# A minibinder interface with a bacterial GIY-YIG domain protein

The starting design was a 70-residue minibinder that lay against a bacterial GIY-YIG domain-containing protein, using its first helix, third helix and C-terminal loop. All structures and binding effects described here were computed, and none was measured.

Target sequence: MVYVYILRSSKNGSYYIGCTNSVEKRIIQHNSDRVRSTRAGKPWILLHTEEYSTLAMARRRETQIKRWKSRAAIERLIKKS

Starting binder sequence: MTADEAFDIFQDAEEEMTPEEMVVFLRDFAAQLAREGASPAVRQLIRDFLETADRFERRPKEYAKPYFLQ

Computed backbone of the complex, before any changes:
């Protein structure tokens, strides 16, 4: 199983969208210094997950969400979860 | 190499590389994994990595760095 996930920065309110095979492990990585792109926004809070059978499927969904380029659209998705 | 270790290597690479670099990396890494008689889980990742490389090559702007909204 591969998961699409959405994080929100407690520091600045930014959203991060990614894919992982383990949400628990990945959140720990984001809240440590392991992930360069999210280091500055620590701590991160998990707000949304979606489950897919393959990385390819999860990646397609991740790209779709990113293409919205819309905070409001992301917030509507999170509210429905 | 386990599927979890291969996934970790992929994720670390994705944070550091451009889409063009990722195409080369994923194809090389998939070939490396395949040479060692991969487990079913690793064979699925090989297929996924090759599909991901194809997507990066065809539409590189879709796979730019993780998206942030302020």
């Amino acid at each position: 199983m591969v998961y699409v996930y959405i994080l929100r920065s407690s520091k600045n309110g930014s959203y991060y969208i990614g894919c992982t095979n383990s949400v628990e492990k990945r959140i720990i990585q984001h809240n440590s210094d392991r992930v360069r792109s999210t280091r500055a926004g620590k701590p991160w809070i998990l707000l949304h997950t979606e489950e897919y059978s393959t990385l390819a499927m999860a990646r397609r969904r991740e790209t779709q969400i990113k293409r919205w380029k819309s905070r409001a659209a992301i917030e509507r998705l999170i509210k429905k979860s | 190499m386990t599927a979890d270790e291969a996934f970790d290597i992929f994720q670390d690479a994705e944070e550091e590389m451009t889409p063009e670099e990722m195409v080369v990396f994923l194809r090389d890494f998939a070939a490396q994994l395949a040479r060692e008689g991969a487990s079913p889980a690793v064979r699925q990742l090989i297929r996924d990595f090759l599909e991901t490389a194809d997507r990066f090559e065809r539409r590189p702007k879709e796979y730019a760095k993780p998206y942030f909204l302020q």

Binder residues Phe7, Phe10, Asp48 and Phe49 gathered around target Leu55. Acidic side chains on both helices paired with lysine and arginine on the target, while the loop reached across to the target strand containing Tyr16.

## Helix 1 and the C-terminal loop

The first mutant had aspartate in place of Glu15, a helix 1 residue that hydrogen-bonded to target Tyr16 and Ser37, formed a salt bridge with Arg26 and touched Val35. Computed binding went up sharply, and this became the running best. Asp15 kept only the salt bridge. Binder Gln11 gained a hydrogen bond and packing with target Thr20, while a few contacts elsewhere lapsed. The shorter acid may have let the helix settle more favorably without giving up its charge partner.

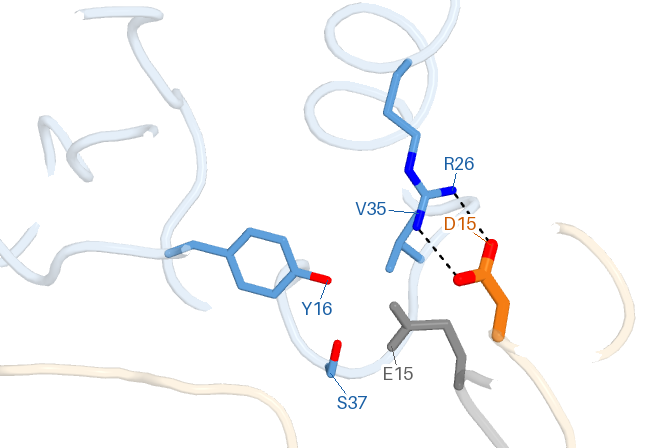
Aspartate (orange) in place of binder Glu15 (gray), with target Tyr16, Arg26, Val35 and Ser37 in blue. These views use one predicted model apiece and draw its polar contacts as dashes; some don't hold up in repeat predictions, and the text doesn't count them.

Histidine was next put in place of binder Phe10, which rested against target Leu55. The predicted effect was strongly negative. No reliable bound arrangement emerged, so the new contacts could not be described. A polar ring may be a poor neighbor for this leucine.

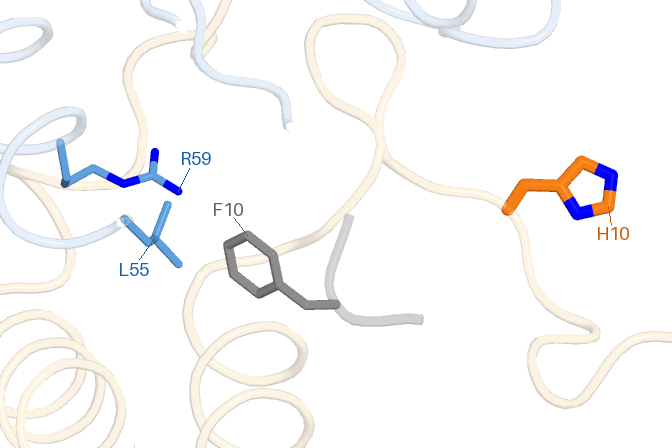
Histidine in place of binder Phe10, overlaid on the earlier design's pose, with target Leu55 and Arg59.

In the loop, binder Arg59 lay close to another positive charge, target Arg67. With phenylalanine in place of Arg59, the design ranked about level with the running best, and the substitution was not kept. The ring found no stable partner, and binder Arg55 now approached target Arg67, perhaps exchanging one repulsion for another.

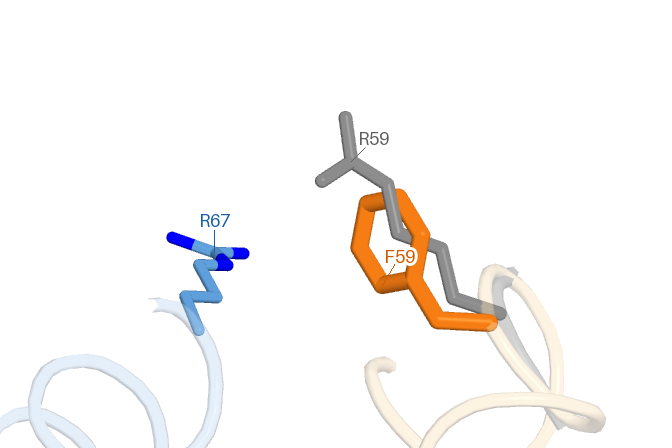
Phenylalanine in place of binder Arg59, with target Arg67.

Asparagine in place of Asp4 removed a charge from a binder residue that only grazed target Asn21. This was predicted to be neutral and was not carried forward. The amide made equally little contact, suggesting that the charge mattered little at this edge of the interface.

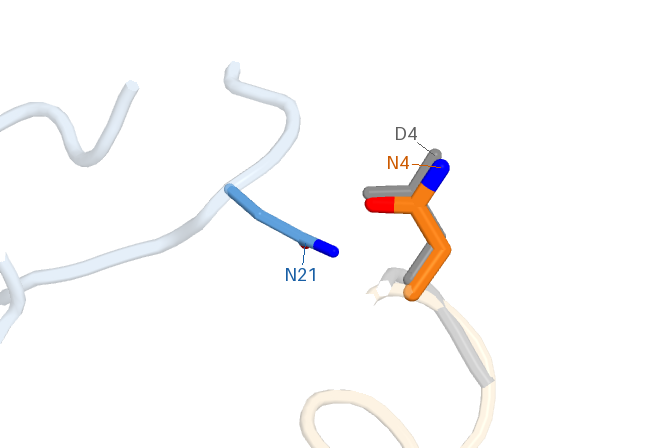
Asparagine in place of binder Asp4, with target Asn21.

Another mutant combined tyrosine in place of Gln11 with glutamine in place of Arg59. Binder Gln11 had hydrogen-bonded to target Thr20 and the Cys19 backbone and lain against Thr20 and Arg26, while binder Arg59 faced target Arg67. The pair ranked far lower than the running best. Tyr11 bonded to the backbone of target Cys19 and Thr20, and Gln59 held no lasting contact. Binder Asp15 lost its salt bridge to target Arg26, and binder Glu14 came near the similarly charged target Glu62. The bulky ring may have displaced helix 1.

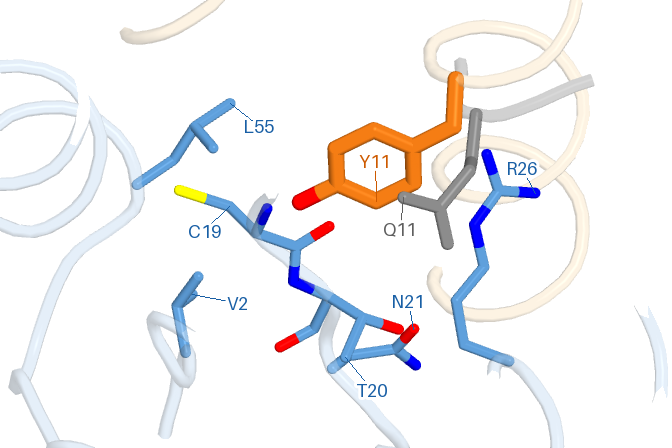
Tyrosine in place of binder Gln11, with target Val2, Cys19, Thr20, Asn21, Arg26 and Leu55.

## Helix 3 and the contacts flanking it

On helix 3, alanine in place of Asp48 was paired with leucine in place of Arg55. The aspartate had hydrogen-bonded to the backbone of target Leu55 and touched both Leu55 and Ala56, and the arginine had sat near target Arg60. Computed binding went down. Ala48 still touched target Leu55 but could not form the hydrogen bond, and the new leucine only brushed target Arg59. The salt bridge from binder Glu51 to target Arg60 also disappeared. Losing the backbone bond was a plausible cause, although neither substitution was tested alone.

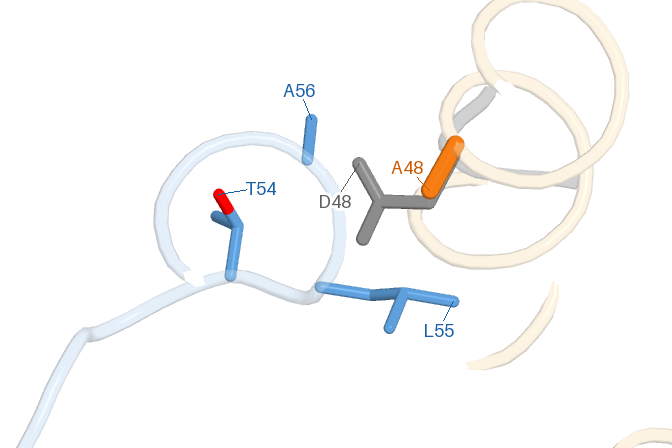
Alanine in place of binder Asp48, with target Thr54, Leu55 and Ala56.

Glutamine in place of binder Arg59, the neighbor of target Arg67, was then tested by itself. Computed binding hardly moved, and the running best stood. Gln59 made no persistent contact, so removing the like charge was apparently not enough. The result also pointed to Tyr11 as the liability in the earlier pair.

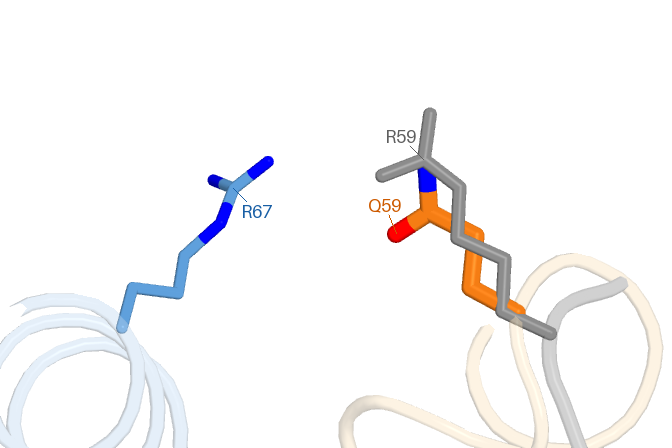
Glutamine in place of binder Arg59, with target Arg67.

Tyrosine in place of Gln11 appeared again, now with leucine in place of Asp12. The glutamine had engaged target Cys19, Thr20 and Arg26, whereas the aspartate had no regular partner. This mutant underperformed in silico by a wide margin. Leu12 remained unengaged, and Tyr11 bonded to the backbone of target Thr20 and Asn21. As before, binder Phe7 lost target Thr20 and binder Glu14 approached target Glu62. The repeated pattern suggested that tyrosine disturbed its neighbors despite making contacts of its own.

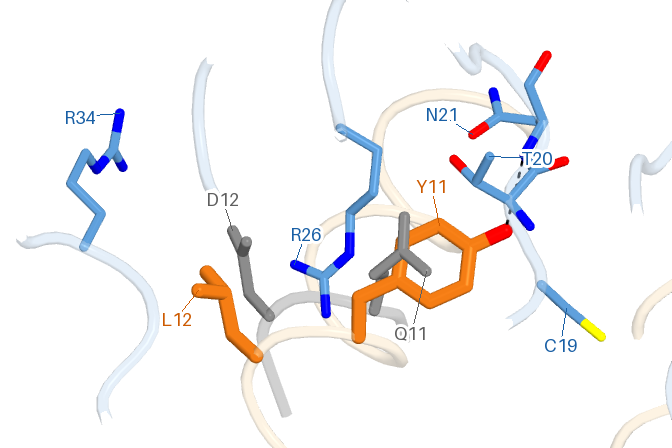
Tyrosine in place of binder Gln11 and leucine in place of Asp12, with target Cys19, Thr20, Asn21, Arg26 and Arg34.

Near the binder's C terminus, Leu69 made backbone hydrogen bonds to target Tyr15 and Arg71 and leaned on Lys69 and Ser70. Phenylalanine in place of Leu69 had essentially no predicted effect and was not retained. Phe69 kept the Tyr15 bond and added packing against target Tyr15 and Ile74, but lost the Arg71 bond. These changes may have offset each other.

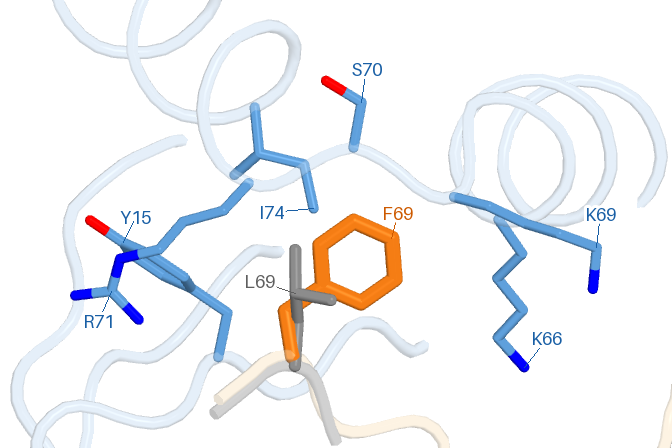
Phenylalanine in place of binder Leu69, with target Tyr15, Lys66, Lys69, Ser70, Arg71 and Ile74.

Proline in place of Asp48 altered the binder residue that bonded to the target Leu55 backbone and touched Ala56. It was predicted to be highly deleterious. Pro48 kept only the packing against Leu55, and binder Phe10, Gln44 and Glu51 lost their respective contacts with target Leu55, Thr54 and Arg60. Proline lacks a backbone amide hydrogen, so it probably distorted helix 3 as well as removing the side-chain bond.

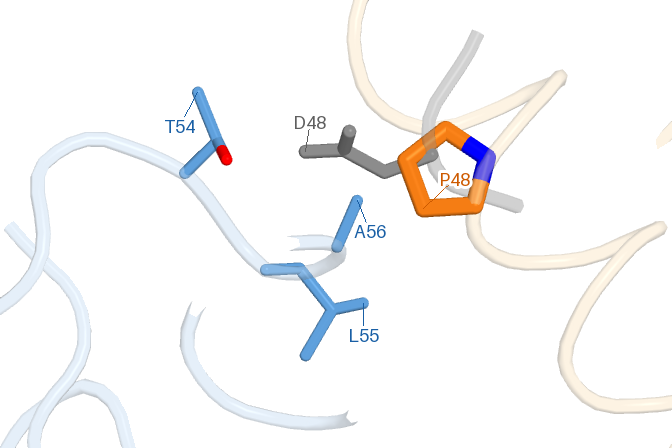
Proline in place of binder Asp48, with target Thr54, Leu55 and Ala56.

## The helical face around target Thr20 and Leu55

Leucine in place of Phe7 came together with aspartate in place of Gln11. The phenylalanine had spanned target Val2, Thr20, Asn21 and Leu55, and the glutamine had reached Cys19, Thr20 and Arg26. Computed binding dropped steeply. Leu7 no longer touched Thr20, while Asp11 held Thr20 but lost Arg26 and the Cys19 backbone bond. Both side chains may have been too short, though their effects could not be separated.

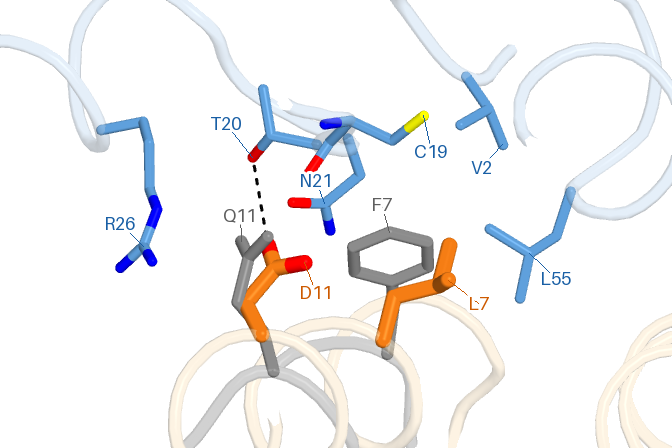
Aspartate in place of binder Gln11 and leucine in place of Phe7, with target Val2, Cys19, Thr20, Asn21, Arg26 and Leu55.

Binder Asp8 formed a salt bridge with target Lys25. The mutant with alanine in place of Asp8 ranked alongside the running best and did not replace it. Ala8 had no consistent contact, implying that the bridge contributed little, as is common for ion pairs exposed to water.

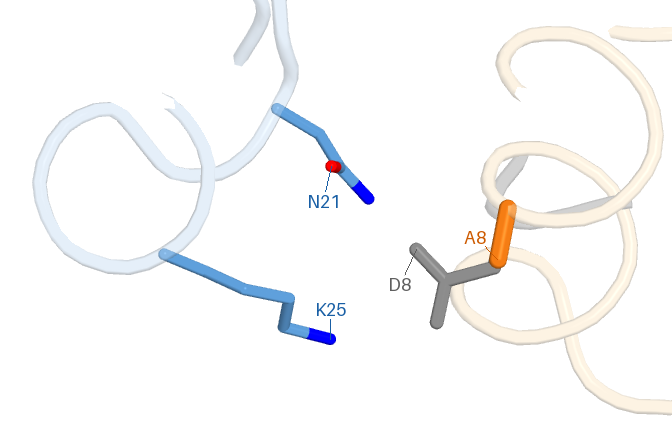
Alanine in place of binder Asp8, with target Asn21 and Lys25.

The next mutant carried methionine in place of Phe10, which touched target Leu55, and leucine in place of Arg55, which lay near target Arg60. It outperformed the running best in silico, and both substitutions were carried forward with Asp15. Met10 only skimmed target Leu55 and Arg59, and the new leucine lightly met target Arg59 and Arg60. Binder Asp12 and Glu16 gained salt bridges to target Arg34 and Arg36, respectively. Relief of charge repulsion or a more flexible nonpolar side chain at position 10 could have helped, but neither substitution could be credited alone.

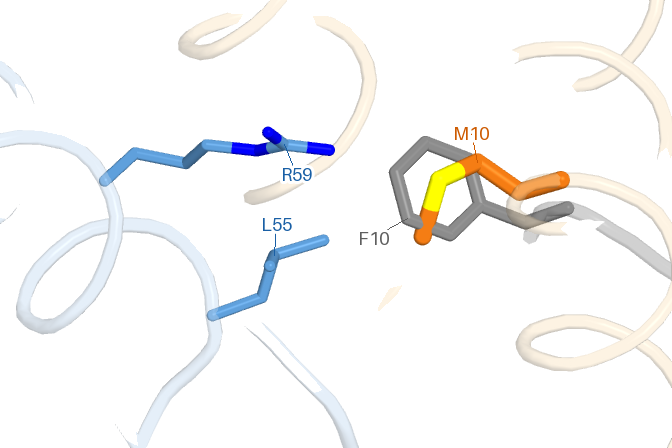
Methionine in place of binder Phe10, with target Leu55 and Arg59.

Glutamine was put in place of Leu45, a helix 3 residue nestled against target Leu55. The predicted effect was negative. Gln45 did not maintain that contact, and binder Gln44 and Asp48 lost their packing against target Thr54 and Ala56, respectively. A polar amide probably suited this hydrophobic cluster less well.

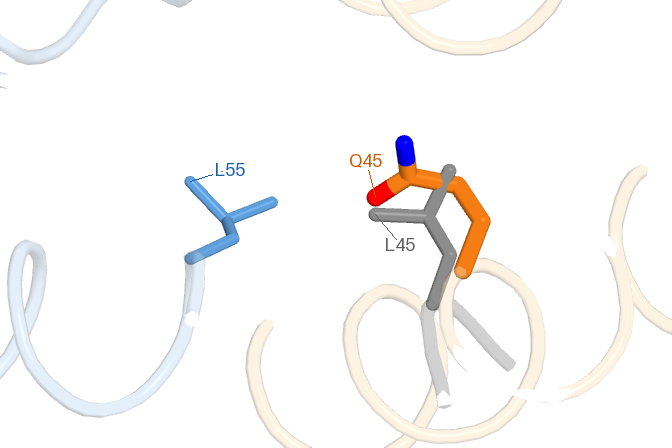
Glutamine in place of binder Leu45, with target Leu55.

Tyrosine in place of Phe7 was combined with alanine in place of Leu45. Both original binder residues touched target Leu55, and Phe7 also covered Val2, Thr20 and Asn21. The combination ranked lower. Tyr7 made only glancing contact with target Asn21 and Leu55, Ala45 had no stable partner, and binder Asp48 lost its bond to the target backbone. The added hydroxyl, the smaller side chain at position 45, or both may have loosened the cluster.

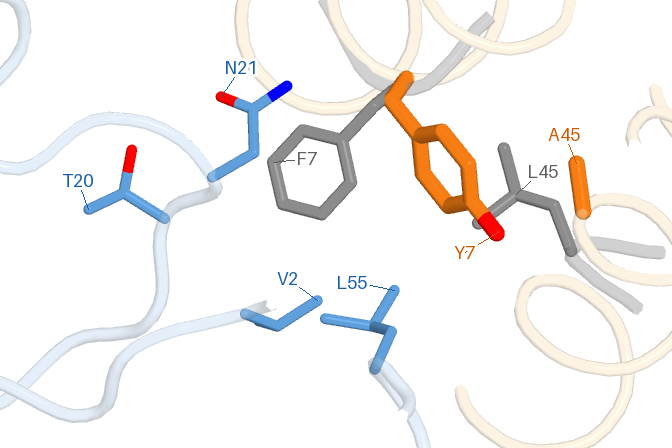
Tyrosine in place of binder Phe7 and alanine in place of Leu45, with target Val2, Thr20, Asn21 and Leu55.

## Along the target's arginine-rich helix

Methionine in place of Thr52 lengthened a binder side chain that lay against target Arg59. Computed binding stayed about the same, so threonine remained. Met52 reached target Leu55 as well as Arg59, but binder Phe56 lost its contact with that arginine, which may have cancelled any gain.

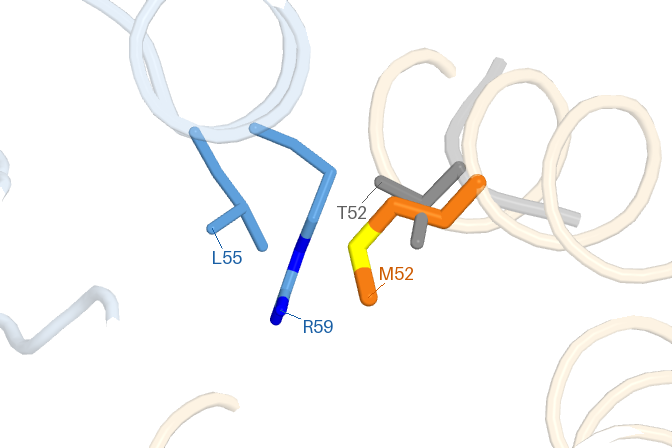
Methionine in place of binder Thr52, with target Leu55 and Arg59.

Phenylalanine in place of binder Arg59, which still sat near target Arg67, was tested again, this time in the binder carrying Met10 and Leu55. It was predicted to be strongly beneficial, and the mutant became the running best. The ring now packed against target Thr63 and Arg67, and binder Leu55 settled against target Arg60. Binder Glu62 lost its salt bridge to target Arg67 and gained contact with Lys66. The same substitution had been neutral when binder Arg55 was present and approached target Arg67, so replacing that arginine may have allowed the ring to seat.

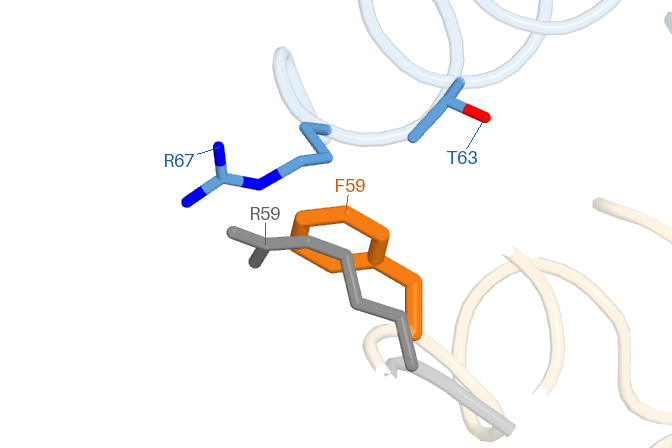
Phenylalanine in place of binder Arg59, with target Thr63 and Arg67.

## The interface as a whole

The best design overall had methionine in place of Phe10, aspartate in place of Glu15, leucine in place of Arg55 and phenylalanine in place of Arg59. It ranked far higher than the start, and its interface was predicted with confidence.

Final binder sequence: MTADEAFDIMQDAEDEMTPEEMVVFLRDFAAQLAREGASPAVRQLIRDFLETADLFERFPKEYAKPYFLQ

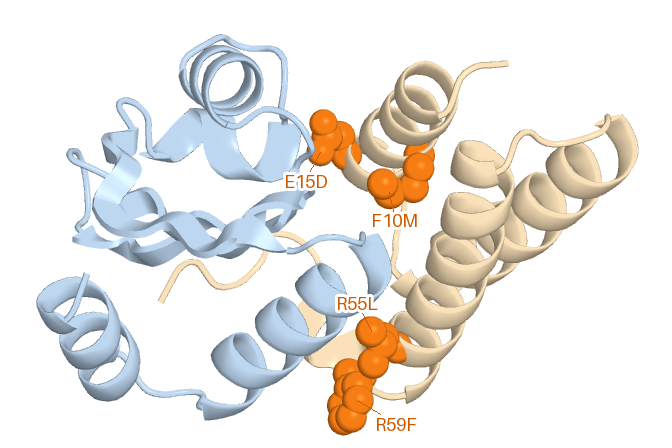
The final complex, with the target in pale blue, the binder in pale orange and the side chains that differ from the start as orange spheres.

The predictions favored a binder that surrounded target Leu55 with nonpolar side chains, notably Phe7, Leu45 and Phe49, with methionine or phenylalanine nearby at position 10. They also favored polar side chains that reached the target backbone, with Gln11 bonding to target Cys19 and Asp48 to target Leu55. At binder position 15, the shorter acid was the preferred partner for target Arg26. Along the target's arginine-rich helix, the favored arrangement combined salt bridges from binder Glu14 and Glu51 with nonpolar packing from binder Leu55 and Phe59, although the ring helped only once positions 10 and 55 had changed.

Binder positions 4, 8, 52 and 69 tolerated the substitutions tried without predicted gain. The predictions argued against histidine at position 10, glutamine at 45, proline at 48 and tyrosine at 11. On the less direct evidence of paired substitutions, they also disfavored replacing Phe7 or shortening Gln11, Leu45 or Asp48.